The chemical problem at this site on Activating signal cointegrator was one of mixed character. Hydrophobic strand residues and a proline-rich loop lay among charged groups and backbone amides, so a binder had to cover greasy surface without stranding polar atoms.

The target sequence was: MTIHIVAIQPDYFQPVLKRERRAVLLNEGDYIKEDFLFIREFVFDDTGKNPPTATGACVAGVITDVYKTGTGDVLLSFDLLFVYSYVLINWGLTRGDLLKLSIYPDFLEELFTAHPHSPVFYAIAYRMIEEADL

The starting nanobody was: QVQLQESGGGLVQPGGSLRLSCIASGRIGSDYIVGWFRQVPGKERTFVSGIAESNDQTYYVNSVKGRFTISRDRAKNTVYLQMNSLKPEDTAVYYCAALNVDTRYAYWGQGTQVTVSS

Modelled complex:
């Protein structure tokens, strides 16, 4: 399994973060059903005053469907593994999310390899320790 | 400890083309965007175009879309900016940069002058 790291803008990202949207439309790429998806929220100012930057919010999923359009755009449908937002206090990882992560043991390894020192990696570790103490 | 070195600047007429190159002297991490900023004397540096290390996603400001193309050669650790249909407004010092998208820490090149003039 491979992890695909993608960036989308806030207006498209926010419903995904709220667990309302389970799909993302991308311009191109070679995606495979059952691969991992790591979606980061990026802000980009087309005027050039600010470069692209991450907000700290992200969503992880497993790709369930890949639909390629005639123009080369790709619509990915996915099952949600978790949501995370640095702005939201201790938010993102439910007990259900931790149970899902247990059946995808390669996800954290793939995330760490592709995106070392990710803040979300440490948030997951903290949440798992917290759940184990209960 | 990444060093960036630009090349390819010069003087061209309006409508002309230049290709900028940026060679990195070390490994750039996956949390970085590598690309180009430009600066006109007396003004702040502004972002022009970049390519994300993690997924090769490209970014362009509106003023250069359709005219500039960013690309990379991973074997040579080099990022290119192909600049077509150049306008006098594109005159600036162009800096290669590697910008950490999370911390906003950046490595900078020394700059290369691009002048578009009749």

Both chains are numbered sequentially, without an antibody scheme. Every structure here was predicted, and every verdict on binding was computed from those models rather than measured.

At the outset, the binder's CDR1 met the target's H115, CDR2 met I5 and F44, and CDR3 met R40 and F42, while the framework lay against the loop from D46 to P52. Each candidate was compared with the parent, the best design up to that point.

We began with I33Y in CDR1, and the candidate ranked far worse. Isoleucine had rested on the target's P52, whereas tyrosine gave no reliable pose. The ring may have been too large.

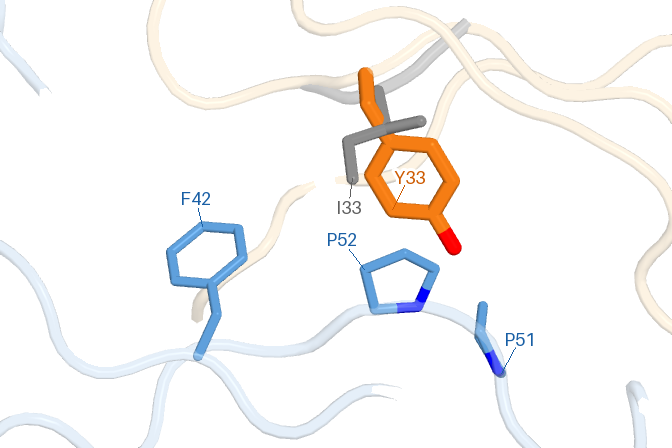
I33Y, overlaid on the parent's pose, near target F42, P51 and P52, with the old side chain gray, the new orange and the target blue. Each close-up shows one of several predicted models, with close polar atoms joined by dashes; the description keeps to bonds found in a majority of the models.

D31Y in CDR1, with S54V and Q57I in CDR2, had a strongly negative predicted effect. The aspartate had hydrogen-bonded to the target's H115, the serine had touched I5, and the glutamine had grazed A7. All three became more hydrophobic, but without a dependable model none could be singled out.

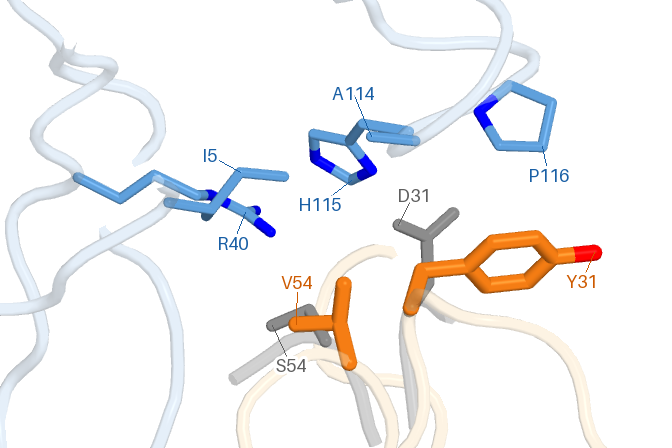
D31Y and S54V, overlaid on the parent's pose, near target I5, R40 and H115.

With V101G in CDR3, the modelled interface improved. Glycine gave up packing on the target's F42 but kept the backbone hydrogen bond to its A54. The pose shifted, binder I33 moved onto F42, and binder D31 gained target I5 and R40. Perhaps the extra room allowed this resettling. This became the parent.

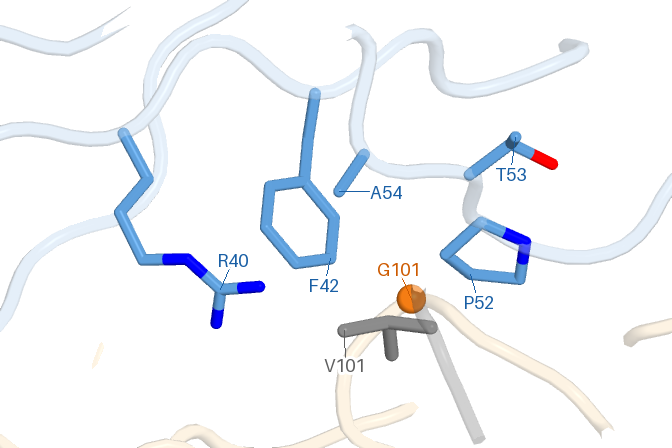
V101G beside target F42, T53 and A54.

S54Y in CDR2 was expected to hurt badly. Serine had hydrogen-bonded to the backbone of the target's I5. Tyrosine lost that bond and lay on V6 and A7, while binder D31 lost packing on target H115. The bulky ring seemed to displace the binder.

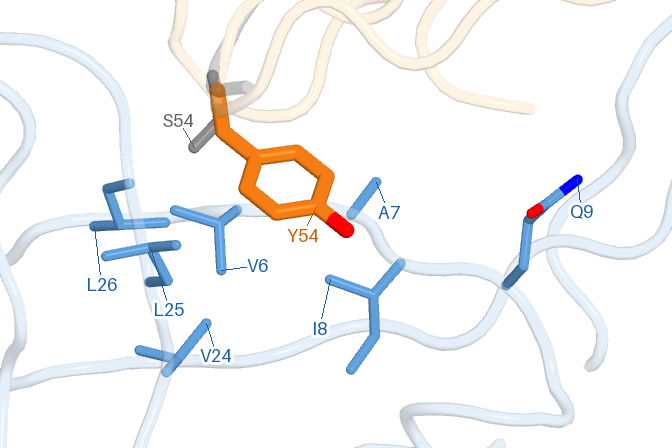
S54Y near target V6, A7 and I8, with the old binder overlaid on the new pose.

Back in CDR1, I33V made the modelled interaction much weaker. Isoleucine had been packing against the target's F42 and F44, and valine left the pose uncertain. Even one carbon less may have loosened that hydrophobic fit.

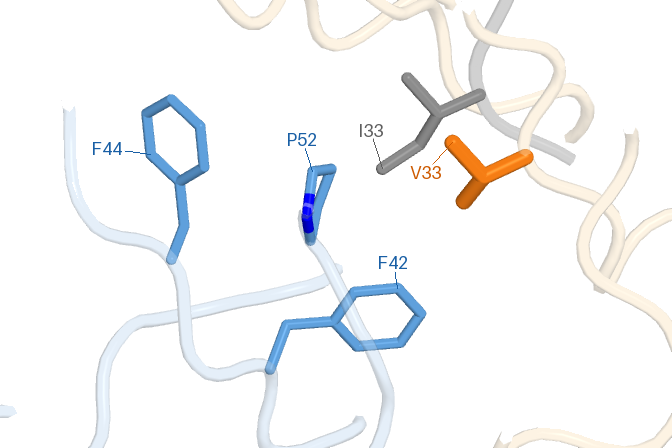
I33V near target F42, F44 and P52.

N100L in CDR3 ranked far below the parent. The asparagine's backbone had hydrogen-bonded to the target's R40, whereas leucine packed on R40 and H115. As the pose moved, binder D31 lost its H115 packing and binder S54 its bond to target I5. The new contacts apparently did not compensate.

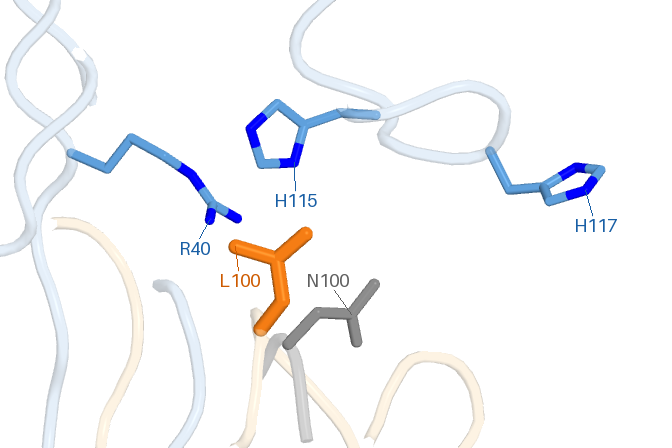
N100L beside target R40, H115 and H117.

With I33T in CDR1, the modelled interface deteriorated sharply. Threonine only brushed the target's F42 and lost F44, and the pose changed. A shorter, polar side chain probably covered those rings poorly. With larger and smaller replacements both faring badly, isoleucine looked closely matched to this position.

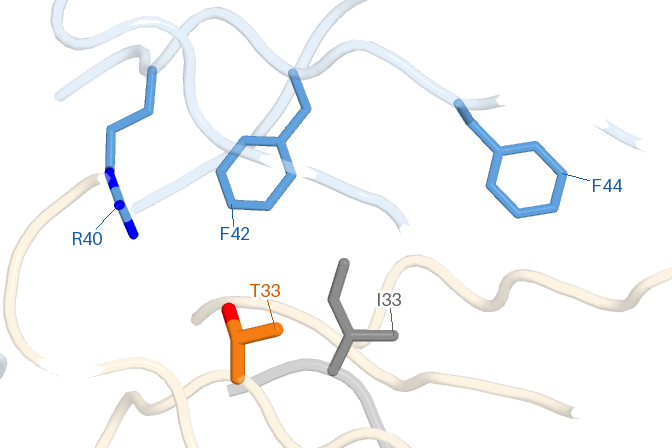
I33T near target R40, F42 and F44.

For G101I in CDR3, the predicted effect was heavily negative. Glycine had made a backbone bond to the target's A54, and isoleucine yielded no trustworthy pose. Since valine had docked here earlier, isoleucine may have just exceeded the available space.

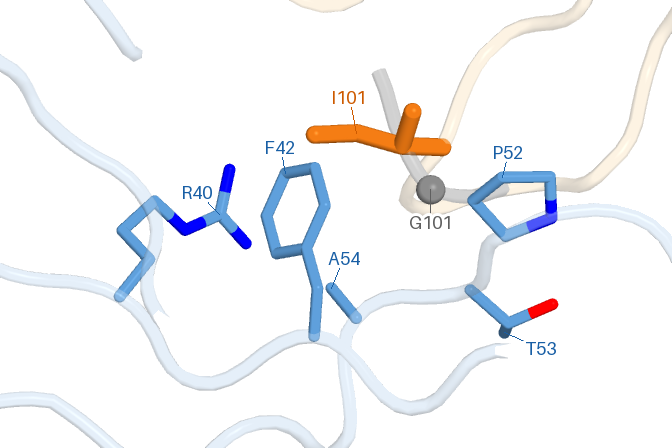
G101I near target F42, T53 and A54.

Y105L, also in CDR3, was expected to hurt. Tyrosine had packed on the target's H117, but leucine merely skimmed H115, and binder G101 lost its backbone bond as the pose shifted. The aromatic ring may have steadied the loop.

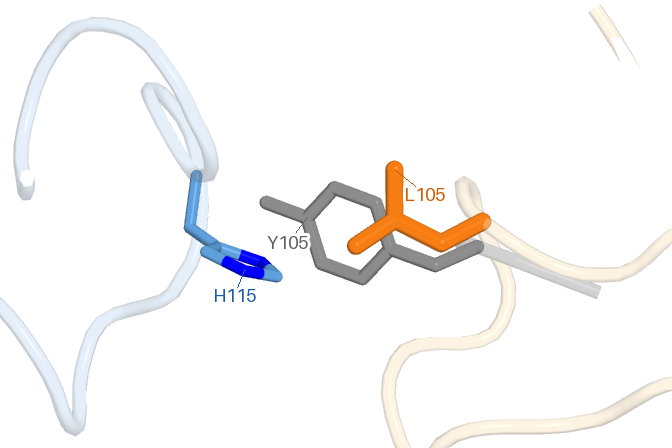
Y105L near target H115, with the old binder overlaid on the new pose.

Next came S54A and Y59S in CDR2 with G101V in CDR3, and the modelled interaction got stronger. In a shifted pose, alanine exchanged the target's I5 for packing on V6 and a backbone bond to N27. Serine kept the tyrosine's contact with target F44 but lost its bond to A7. The restored valine packed on the target's A7, F42 and A54, and CDR1 paired its backbone with target I5 and A7.

The smaller CDR2 side chains may have permitted a fit in which valine was useful, although no mutation could be credited alone. All three were carried forward.

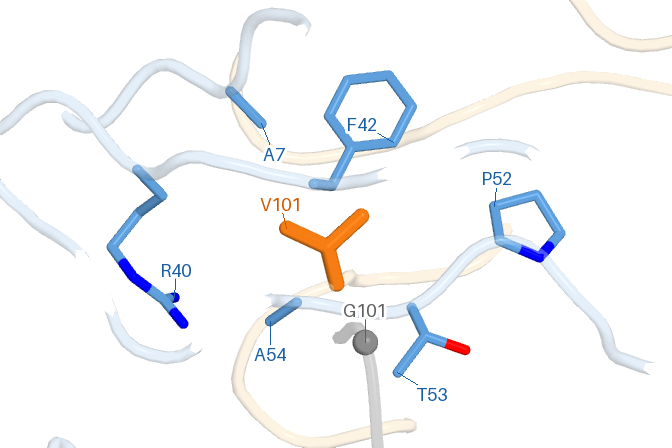
G101V among target A7, F42 and A54.

T58I in CDR2 left the modelled interface essentially unchanged, so the parent stayed. Threonine had grazed the target's F44 and isoleucine grazed Q9, so added hydrophobicity presumably had little to cover.

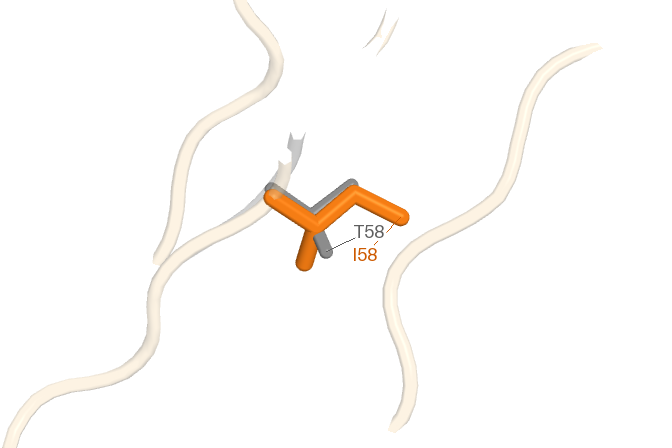
T58I, with no target residue close enough to be drawn.

S30R, N55K and V101A, one in each CDR, together ranked far worse. Arginine traded the target's V6 and A7 for its Y31. Lysine, replacing a loosely engaged asparagine, gained target L25 and a salt bridge to D73, while alanine lost target A7 and F42. Binder D31 and A54 also lost backbone bonds, suggesting that the new charge pair could not offset a loosened core.

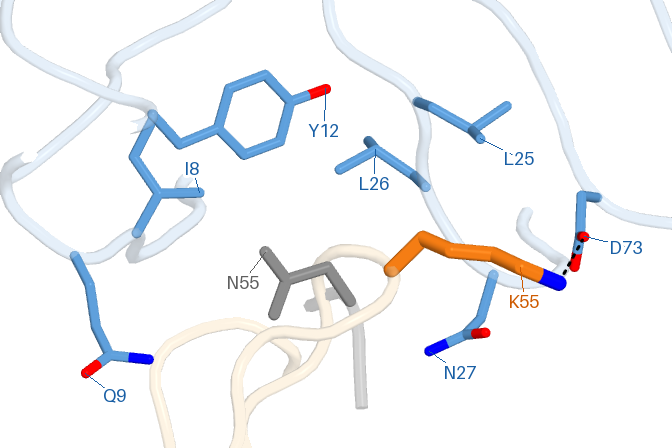
N55K near target L25, N27 and D73.

Combining S30R in CDR1 with E53S and D56Y in CDR2 had a negative predicted effect. This time arginine kept the target's V6 and A7 while adding E28 and Y31. Position 53 kept its backbone bond to target N27, but tyrosine replaced the aspartate's hydrogen bond there with packing. That exchange may have cost something, though the contacts gave no clear explanation.

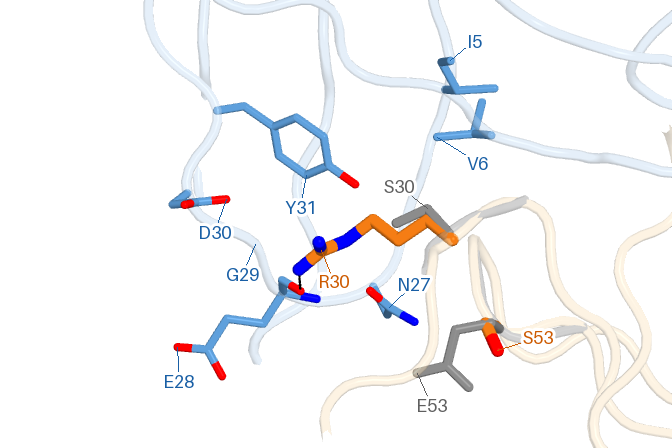
S30R and E53S near target V6, N27, E28 and Y31.

With A52S and D56R in CDR2 and D102P in CDR3, the modelled interaction became far weaker. Serine stayed on the target's F42 and added a bond to A7, and arginine kept N27 while pairing with D73. Proline, however, lost the aspartate's salt bridge to target R40 and hydrogen bond to H115, a plausible but unisolated cause.

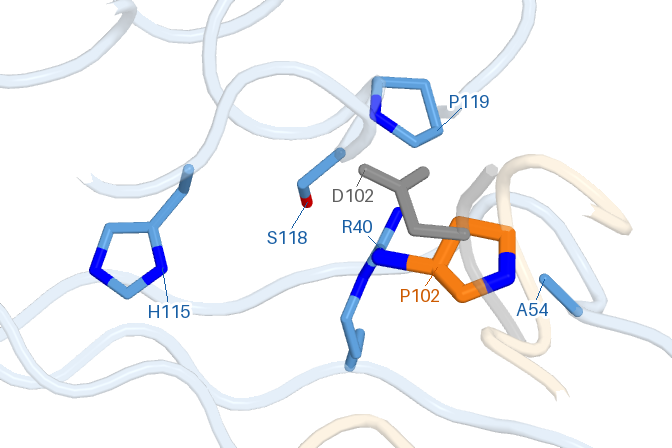
D102P near target R40, A54 and H115.

L99Y in CDR3 was expected to help. Leucine had packed on the target's P52, and tyrosine took up P51, while binder V101 gained target P52 and T53. Aromatic rings stack well against proline, which may explain the gain. This candidate became the parent.

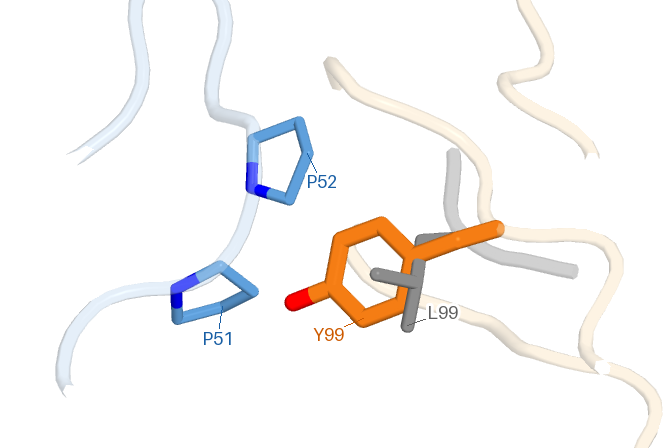
L99Y beside target P51 and P52.

S30E, N55E and D102E put a glutamate in each CDR, and the modelled interface deteriorated severely. The parent's residues had engaged the target's I5 to A7, L26 and R40, respectively, but the candidate had no credible pose. Added negative charge or longer side chains could have been responsible.

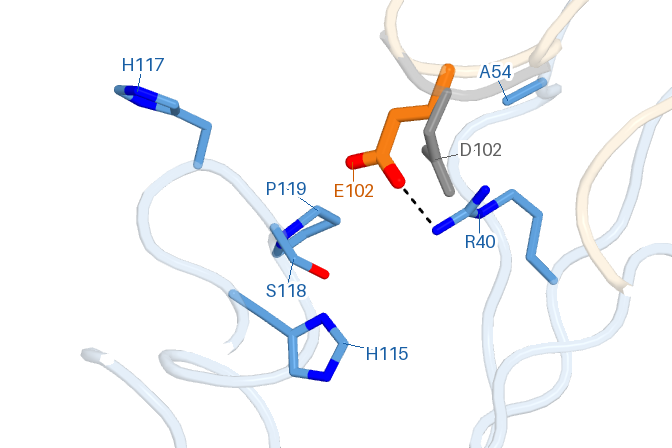
D102E near target R40, H115 and H117.

A54V and N55R in CDR2, with D102W in CDR3, had a large negative predicted effect. Valine added the target's I8 and L26 but lost the backbone bond to N27. Arginine left target L26 for L25, N27 and D73, and tryptophan touched R40 without a salt bridge. The pose moved and binder S30 lost target V6 and A7, possibly through crowding.

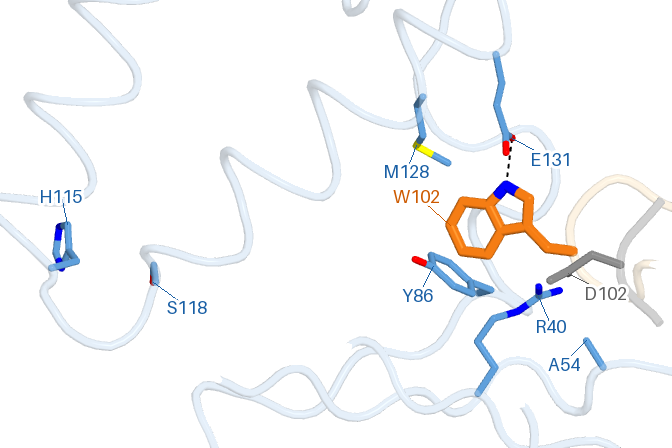
D102W near target R40, Y86 and H115.

S30N and D31N in CDR1, with S59Y in CDR2, ranked worse. Position 30 traded its bond to the target's I5 for one to Y31, and position 31 lost its bonds to target I5 and H115. Tyrosine added target F42 but gave up the serine's bond to Q9. Those lost hydrogen bonds may have outweighed the added packing.

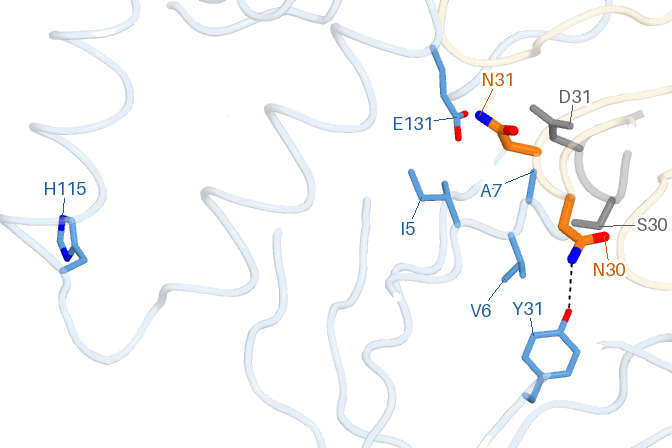
S30N and D31N near target I5, V6, Y31 and H115.

The best design overall was therefore the L99Y candidate, which also carried S54A and Y59S, with valine back at 101. It ranked far better than the start, and its interface was predicted with confidence.

Its sequence was: QVQLQESGGGLVQPGGSLRLSCIASGRIGSDYIVGWFRQVPGKERTFVSGIAEANDQTSYVNSVKGRFTISRDRAKNTVYLQMNSLKPEDTAVYYCAAYNVDTRYAYWGQGTQVTVSS

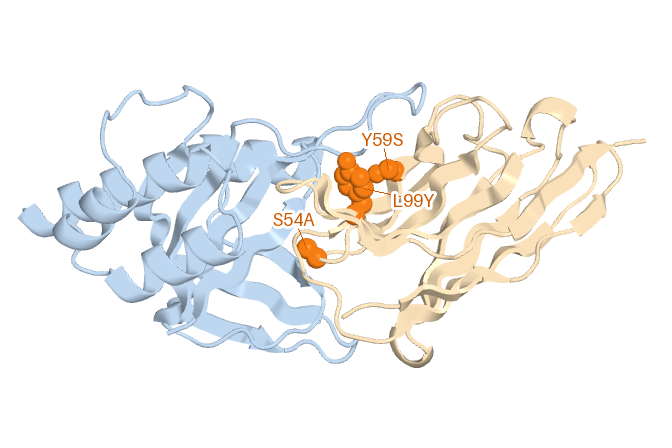
The final complex, with the target pale blue, the binder pale orange and side chains differing from the start as orange spheres.

So what did this target want? The predictions favored a snug hydrophobic centre over its F42, F44, P51 and P52, supplied by binder I33, F47, V101 and an aromatic Y99. Framework V61 and N62 held the target's D46 loop. Around that centre, the preferred design used short polar residues at binder 30 and 31 against the target's I5 to A7 strand, small ones at 54 and 59, and aspartate at 102 facing target R40, though much of that evidence came from combined mutations.

The predictions argued against replacing binder I33, putting a large ring at 54 or isoleucine at 101, and swapping N100 or Y105 for leucine. New salt bridges to the target's D73 never rescued a candidate. Matching side-chain size while preserving backbone hydrogen bonds appeared to matter more than adding contacts.